# Design review: a two-helix minibinder against 8-oxo-dGTP diphosphatase

The most distinctive residue at this site is an aspartate, the only acid on a strand surface otherwise made up mostly of greasy and aromatic side chains. It belongs to 8-oxo-dGTP diphosphatase from Thermoactinomycetaceae, a member of an enzyme family known for clearing oxidized nucleotides. The binder is a 65-residue minibinder. Nothing here was tested at the bench: the structures and the effects on binding all come from computation.

Target sequence: MKKPYKIAAKAIIFEGDRVLVLRKSKAERSAKDTHGWDFPGGGLEPSEPLMDALYREVKEETGLQIKVVGPAYIYDDIQDEKHLIIIKFACQNPVGEVKLSAEHDNFYWTELGELDQAPYPEWMKEEIRRAHRIYMQ

Starting binder: DFKEFLLKQFKEFFEFLKKFAPHFSKEYLESIIQFIRTFFKENGLDQDEGKIYLKELEEAYKKNQ

Modelled complex:
Amino acid sequence: MKKPYKIAAKAIIFEGDRVLVLRKSKAERSAKDTHGWDFPGGGLEPSEPLMDALYREVKEETGLQIKVVGPAYIYDDIQDEKHLIIIKFACQNPVGEVKLSAEHDNFYWTELGELDQAPYPEWMKEEIRRAHRIYMQ
Amino acid sequence: DFKEFLLKQFKEFFEFLKKFAPHFSKEYLESIIQFIRTFFKENGLDQDEGKIYLKELEEAYKKNQ
Repeated sequence: MKKPYKIAAKAIIFEGDRVLVLRKSKAERSAKDTHGWDFPGGGLEPSEPLMDALYREVKEETGLQIKVVGPAYIYDDIQDEKHLIIIKFACQNPVGEVKLSAEHDNFYWTELGELDQAPYPEWMKEEIRRAHRIYMQ
Repeated sequence: DFKEFLLKQFKEFFEFLKKFAPHFSKEYLESIIQFIRTFFKENGLDQDEGKIYLKELEEAYKKNQ
């Protein structure tokens, strides 16, 4: 049986020389993700425009309003129950104070000059670097 | 130069996107079209080239409709 396609949108948010990275809650880490590092975002709801989904998820998860610059990365993740398409966007101009939802238990504004030493997986650092080049235009 | 870097990144994105376009809803398609237009316009990329990508995406979408 064909797996349903689902789309998720994620935001790599820059402010000056810093990027926002989230830490998934303990419940989420033990259930889904070995590394626990995340960007804000989530799945599109039925009939929901891609941009609206991204803005809604960022607001729900972080309390922030943001502006999208452009797509930085896209990949698929073929899971048992769905074929997930993940689109990551370079974003800027965060407005507000970070207020996390229950899905995340910490956040970090990481200095880009210190990114190489950050505890994030190398693939995540590469995604940040790619998004940063888009942001810098 | 930086515009060529952006276009190269977009081309990788677009080839992956085109692979999945036949399976998207109309709403997903429209949202992505908006993004491509904005991306080309805001980054000073050749808008005639952008229109070619949009036509290709719509053709890929219609393949299984």

That aspartate is Asp76 of the target. Around it lie target strand residues Tyr5, Ile7, Pro71, Ile74, Ile85, Ile87 and Phe89. To one side, the target's C-terminal helix presents Arg130, Arg133 and Ile134; to the other, Leu50 and Met51 form a greasy shelf. In the starting model, binder helix 1 ran from the C-terminal helix across the strands to Asp76, and helix 2 covered Ile7, the shelf and Pro71. Each mutant below was compared with the best design so far, called the baseline.

## 1. Isoleucine in place of Phe5, glutamine in place of Tyr28

This mutant changed one residue in each binder helix. Its predicted affinity was far higher, and it became the baseline. Phe5, near the start of helix 1, had packed on target Arg133; Ile5 packed on target Gln137 instead. Tyr28, early in helix 2, had packed on target Ile7 and Leu44. Gln28 kept Ile7, and its side chain hydrogen-bonded to the backbone of target Tyr5. That polar contact may have helped, but the mutations came together and the gain cannot be divided between them.

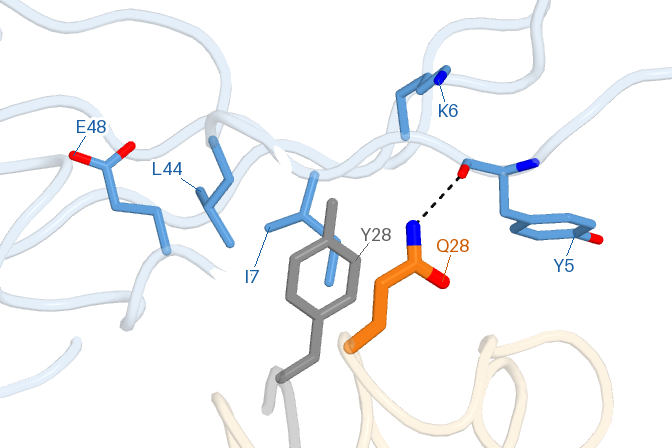
Glutamine (orange) in place of Tyr28 (gray), with target residues Tyr5, Lys6, Ile7, Leu44 and Glu48 in blue. The close-ups each come from a single predicted structure, whose polar contacts are dashed; some don't hold up in repeat predictions, and the text doesn't count them.

## 2. Asparagine in place of Gln9, phenylalanine in place of His23

Both mutations sat on helix 1, one facing the target's C-terminal helix and the other near its end. Predicted affinity was far lower, so the baseline stood. The Gln9 side chain had hydrogen-bonded to the backbone of target Pro71 and Arg130 while packing on Ile134; Asn9 kept only the packing. Phe23 packed on target Tyr5, just as His23 had. Asparagine's shorter side chain probably could not keep the hydrogen bonds, although the paired mutation leaves its share of the loss uncertain.

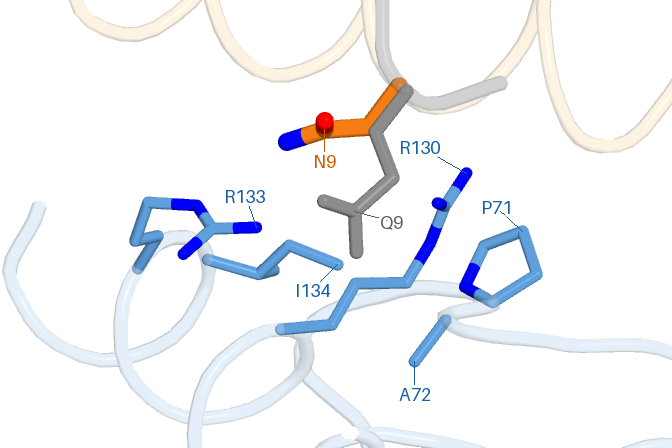
Asparagine in place of Gln9, with target residues Pro71, Ala72, Arg130, Arg133 and Ile134.

## 3. Tyrosine in place of Phe35

Here a single ring in the middle of helix 2 gained a hydroxyl. The mutation was predicted to improve binding, and tyrosine was carried into the baseline. Phe35 had packed on target Leu50, Met51, Pro71 and Phe89. Tyr35 kept all of these except Pro71, while Ile5 regained contact with target Arg133. The retained aromatic ring plausibly explains why the packing survived. No hydrogen bond was seen for the new hydroxyl, so the contacts do not account for the improvement itself.

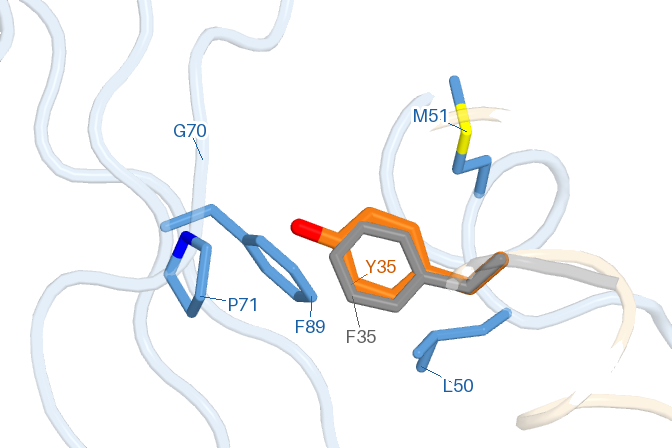
Tyrosine in place of Phe35, with target residues Leu50, Met51, Gly70, Pro71 and Phe89.

## 4. Tyrosine in place of Phe39, histidine in place of Glu42

These mutations lay one turn apart, further along helix 2. Together they were predicted to impair binding severely, and neither was kept. Tyr39 still packed on target Gly70 and Pro71, as Phe39 had, and residue 42 had no steady contact with the target before or after. The losses appeared elsewhere: Ile5 left target Arg133, and Ile32 left target Ile7. Nothing at the two mutated positions explains so large a drop, and the pair cannot be separated.

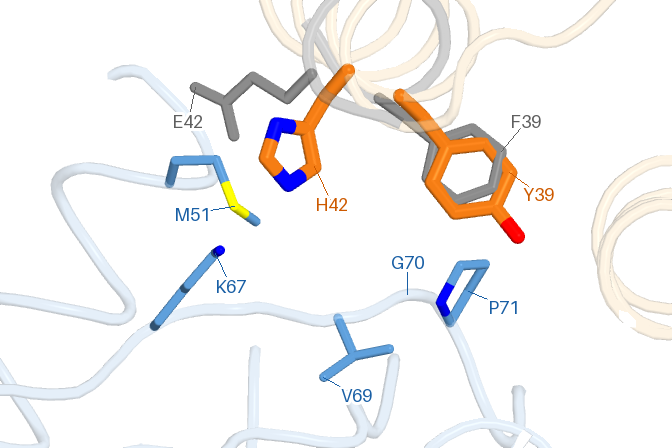
Tyrosine in place of Phe39 and histidine in place of Glu42, with target residues Met51, Lys67, Val69, Gly70 and Pro71.

## 5. Asparagine in place of Gln28

This mutant shortened the side chain at position 28, early in helix 2, by one carbon. Predicted affinity fell far below that of the baseline, which was retained. Gln28 had hydrogen-bonded through its side chain to the backbone of target Tyr5 and packed on Ile7. Asn28 kept the packing but lost the hydrogen bond. Since the two side chains share the same amide group, the difference in length is the likely cause. Contacts from Ile5, Leu17 and Ile32 to the target also disappeared.

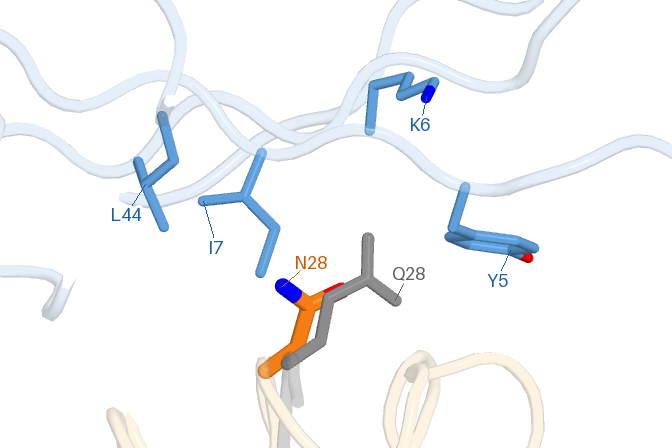
Asparagine in place of Gln28, with target residues Tyr5, Lys6, Ile7 and Leu44.

## 6. Glutamine in place of Glu12

The mutation removed a negative charge from the middle of helix 1 while nearly preserving the side chain's size. It was predicted to impair binding, and the baseline kept its glutamate. Glu12 had formed a salt bridge with target Arg130, whereas Gln12 made only marginal contact with that arginine. The lost charge pairing probably explains the decline. Gln9 also gave up its hydrogen bond to the backbone of target Pro71.

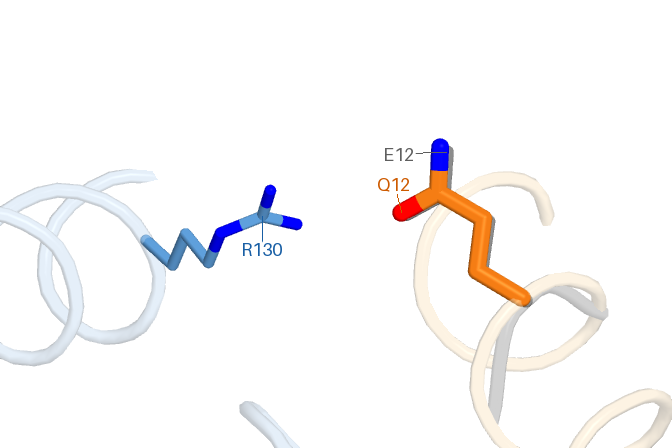
Glutamine in place of Glu12, with target residue Arg130.

## 7. Glutamate in place of Gln9, tyrosine in place of Phe20

Both mutations were on helix 1, at opposite ends of its contact surface. Predicted affinity was far lower, and the baseline did not change. Glu9 formed a salt bridge with target Arg133, while the binder's own backbone at that position hydrogen-bonded to Arg130. Tyr20 kept Phe20's packing on target Tyr5, Asp76 and Ile85, and added a hydrogen bond to Asp76. Against these gains, Gln28 lost its hydrogen bond to the backbone of Tyr5, and Phe2 and Ile32 each lost a greasy contact. Those losses may have outweighed the gains, but the contacts do not settle it.

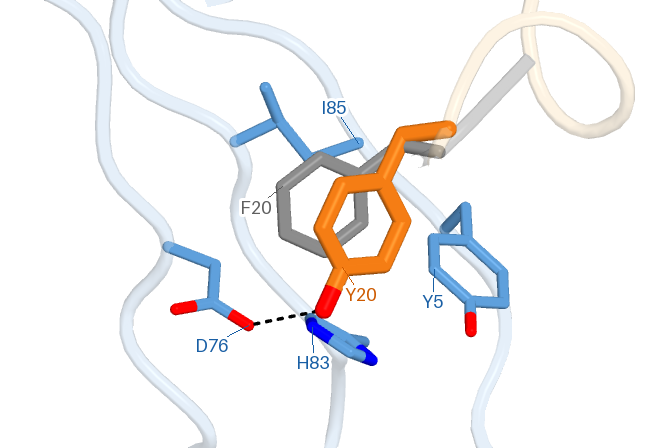
Tyrosine in place of Phe20, with target residues Tyr5, Asp76, His83 and Ile85.

## 8. Aspartate in place of Phe39

This mutant placed a small, charged side chain late in helix 2. The mutation was predicted to impair binding by a wide margin, so Phe39 stayed. Phe39 had packed on target Gly70 and Pro71; Asp39 hydrogen-bonded to target Gln137 instead, and the whole binder shifted in the model. Phe2 and Leu6 both lost their packing on Ile134. A charged group is probably a poor substitute for a greasy ring against Gly70 and Pro71.

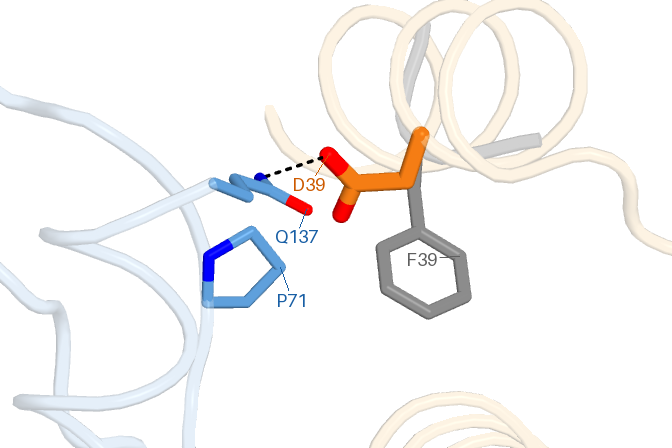
Aspartate in place of Phe39, the old binder laid onto the new pose, with target residues Pro71 and Gln137.

## 9. Arginine in place of Phe2

At the very start of helix 1, a greasy ring gave way to a long, positively charged side chain. Predicted affinity was far lower, and Phe2 was retained. Phe2 had packed on target Ile134, but Arg2 packed on Gln137. Ile5 also moved from target Arg133 to Gln137. Exchanging a greasy contact for a charged side chain likely cost binding here, even though His23 gained a hydrogen bond to target Tyr5.

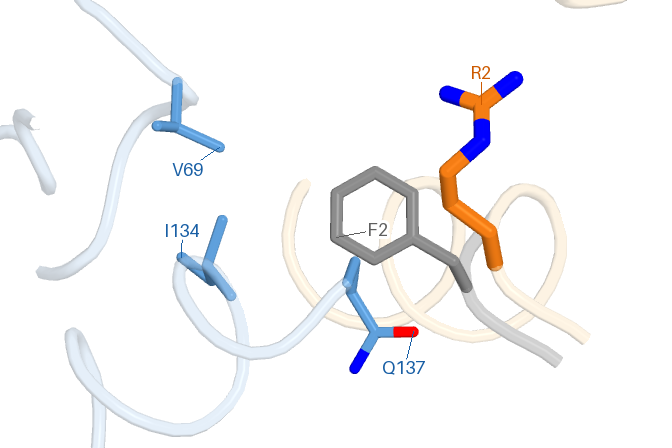
Arginine in place of Phe2, with target residues Val69, Ile134 and Gln137.

## 10. Asparagine in place of Leu17

Leu17 sat on the strand-facing side of helix 1, packed on target Ile74. Putting asparagine there was predicted to impair binding greatly, and the baseline kept leucine. The model could not place this mutant reliably, so its new contacts cannot be read. A polar amide is presumably a poor partner for Ile74, where leucine had offered a greasy surface.

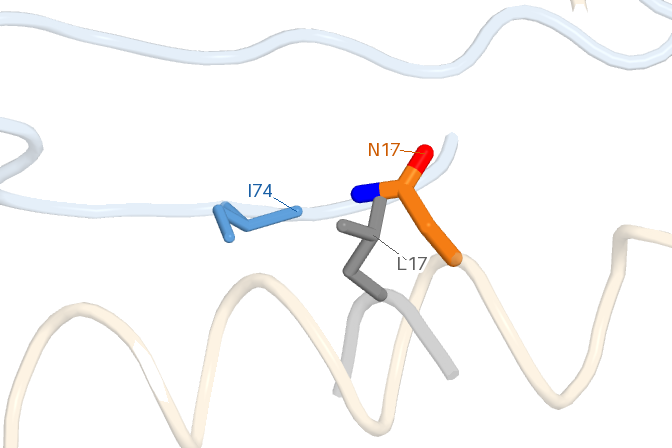
Asparagine in place of Leu17, with target residue Ile74.

## 11. Tryptophan in place of Ile32

The mutation put a much larger aromatic side chain in the first half of helix 2, where Ile32 had packed on target Ile7. Predicted affinity dropped far below the baseline, so isoleucine remained. No trustworthy placement emerged for Trp32, which leaves its contacts unknown. Its bulk may have been hard to accommodate, but the model offers no direct evidence of a clash.

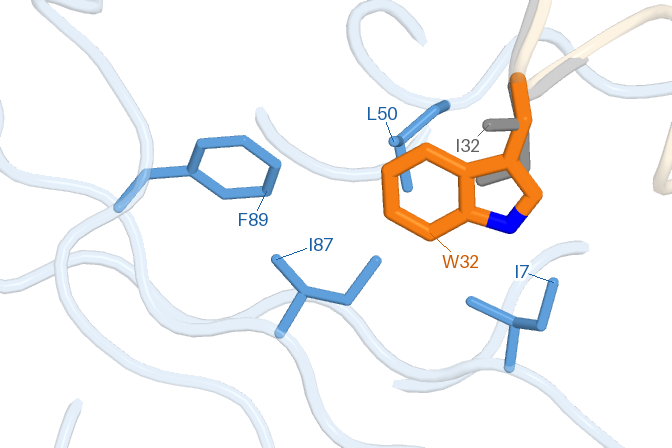
Tryptophan in place of Ile32, laid onto the earlier design's pose, with target residues Ile7, Leu50, Ile87 and Phe89.

## 12. Arginine in place of Phe20

This mutant introduced a positive charge toward the end of helix 1, beside Asp76. The mutation was predicted to improve binding, and arginine joined the baseline. Phe20 had packed on target Tyr5, Asp76 and Ile85. Arg20 kept its packing on Tyr5 and Ile85 and formed a salt bridge with Asp76. That pairing of opposite charges is the likely source of the gain, which came despite the loss of Gln9's hydrogen bond to the backbone of Pro71.

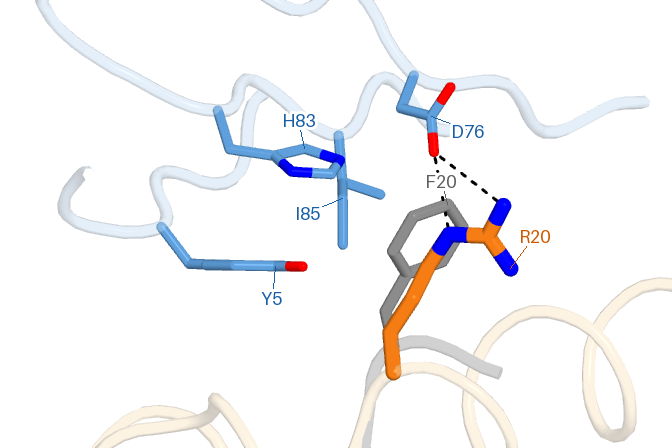
Arginine in place of Phe20, with target residues Tyr5, Asp76, His83 and Ile85.

## 13. Threonine in place of Ile32

Position 32 on helix 2 was changed again, this time to a smaller, more polar side chain. Predicted affinity was far lower, and isoleucine stayed in the baseline. In the current model Ile32 made only light contact with target Ile7, and Thr32 could not be placed with confidence. Such a slight contact does not explain so large a loss; the reason remains open.

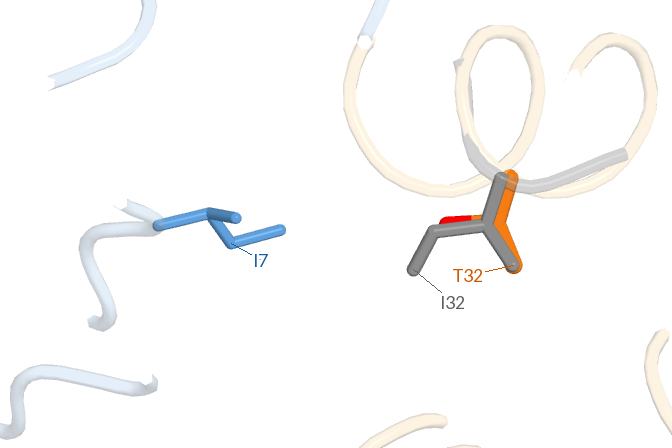
Threonine in place of Ile32, laid onto the earlier design's pose, with target residue Ile7.

## 14. Tryptophan in place of Gln9

The mutation replaced an amide on helix 1 with a large aromatic side chain. Predicted affinity was essentially unchanged, so the baseline kept glutamine. Gln9 had hydrogen-bonded through its side chain to the backbone of target Arg130 and packed on that residue. Trp9 lost the hydrogen bond but packed on Ala72, Arg130, Arg133 and Ile134. The broader packing probably compensated for the missing polar contact.

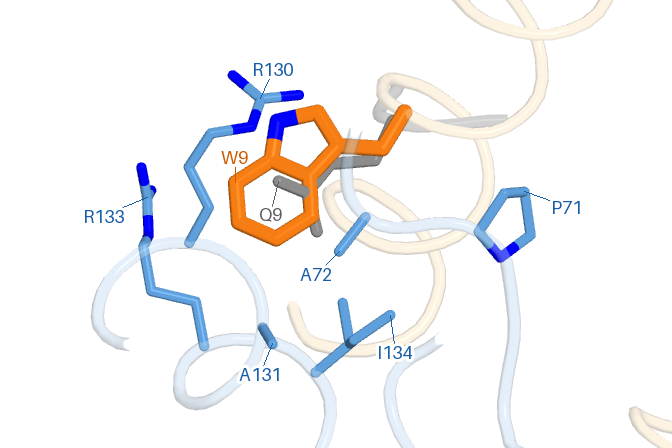
Tryptophan in place of Gln9, with target residues Pro71, Ala72, Arg130, Ala131, Arg133 and Ile134.

## 15. Proline in place of Leu6

Leu6 lay near the start of helix 1, packed on target Ile134. Its replacement by proline was predicted to impair binding severely, and leucine was retained. Pro6 still touched Ile134 and added Gln137, yet Phe2 lost its packing on both Ile134 and Met136. Proline's rigid ring generally suits a helix poorly, which may have disturbed this end of the binder.

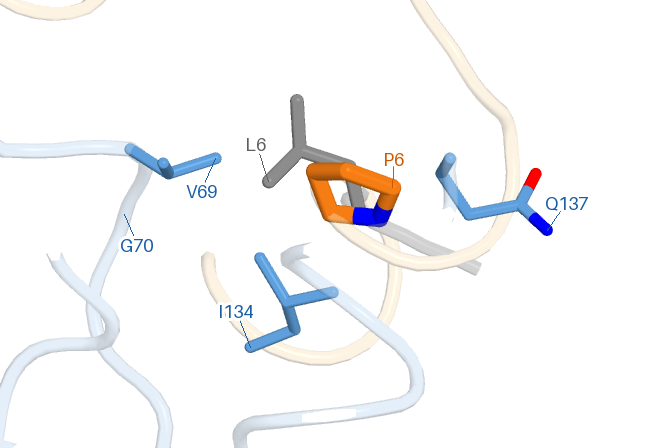
Proline in place of Leu6, with target residues Val69, Gly70, Ile134 and Gln137.

## 16. Tyrosine in place of Leu6, tyrosine in place of Arg20

This mutant placed two tyrosines on helix 1. Predicted affinity was far lower, and the baseline was left as it was. Tyr6 kept Leu6's packing on target Ile134 and hydrogen-bonded through its side chain to the backbone of Pro71. Tyr20 packed on Tyr5, His83 and Ile85 and hydrogen-bonded to Asp76, but Arg20's salt bridge was gone. Losing that charge pairing may have contributed, although the two mutations cannot be separated.

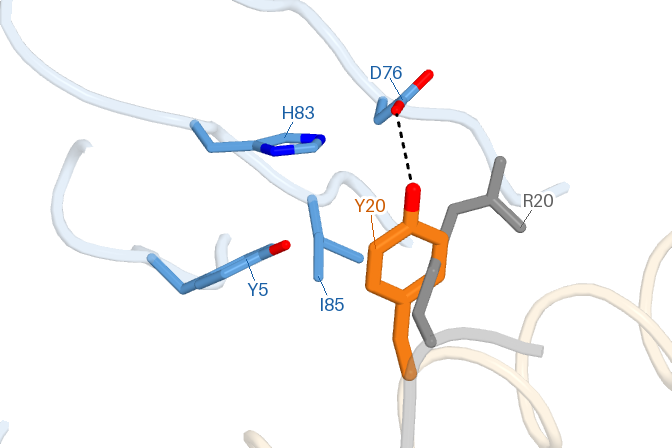
Tyrosine in place of Arg20, with target residues Tyr5, Asp76, His83 and Ile85.

## The best design

The best design was the baseline reached with arginine in place of Phe20. It also carried Ile5, Gln28 and Tyr35, and its predicted affinity was far higher than that of the starting binder.

Final binder: DFKEILLKQFKEFFEFLKKRAPHFSKEQLESIIQYIRTFFKENGLDQDEGKIYLKELEEAYKKNQ

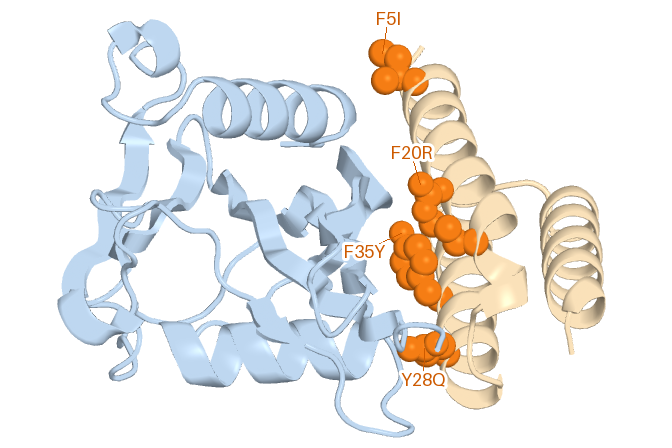
The whole final complex, target pale blue and binder pale orange, with the side chains that differ from the start as orange spheres.

## What this target wants from a binder

The predictions favor a charged side chain wherever the target offers an opposite charge: arginine at position 20 for Asp76, and glutamate at position 12 for Arg130. Tyrosine at 20 appeared only alongside other mutations, so its own effect is unknown.

At position 28, glutamine is favored over the shorter asparagine, in keeping with its hydrogen bond to the backbone of Tyr5. Position 9 is more flexible: glutamine and tryptophan scored alike, while asparagine and glutamate were tried only in losing pairs.

Greasy side chains are favored at 2, 6 and 17, facing Ile134 and Ile74. Arginine at 2, proline at 6 and asparagine at 17 are best avoided. Isoleucine at 32 outperformed both tryptophan and threonine, for reasons the contacts do not reveal. Tyrosine suits position 35, against Leu50, Met51 and Phe89. Phenylalanine at 39 covers Gly70 and Pro71, where aspartate fared badly; tyrosine there remains unresolved because it was paired with another mutation.

Phe13 and Phe16 also cover the central strands in the final model, but neither was varied, so their importance is inferred from contacts alone.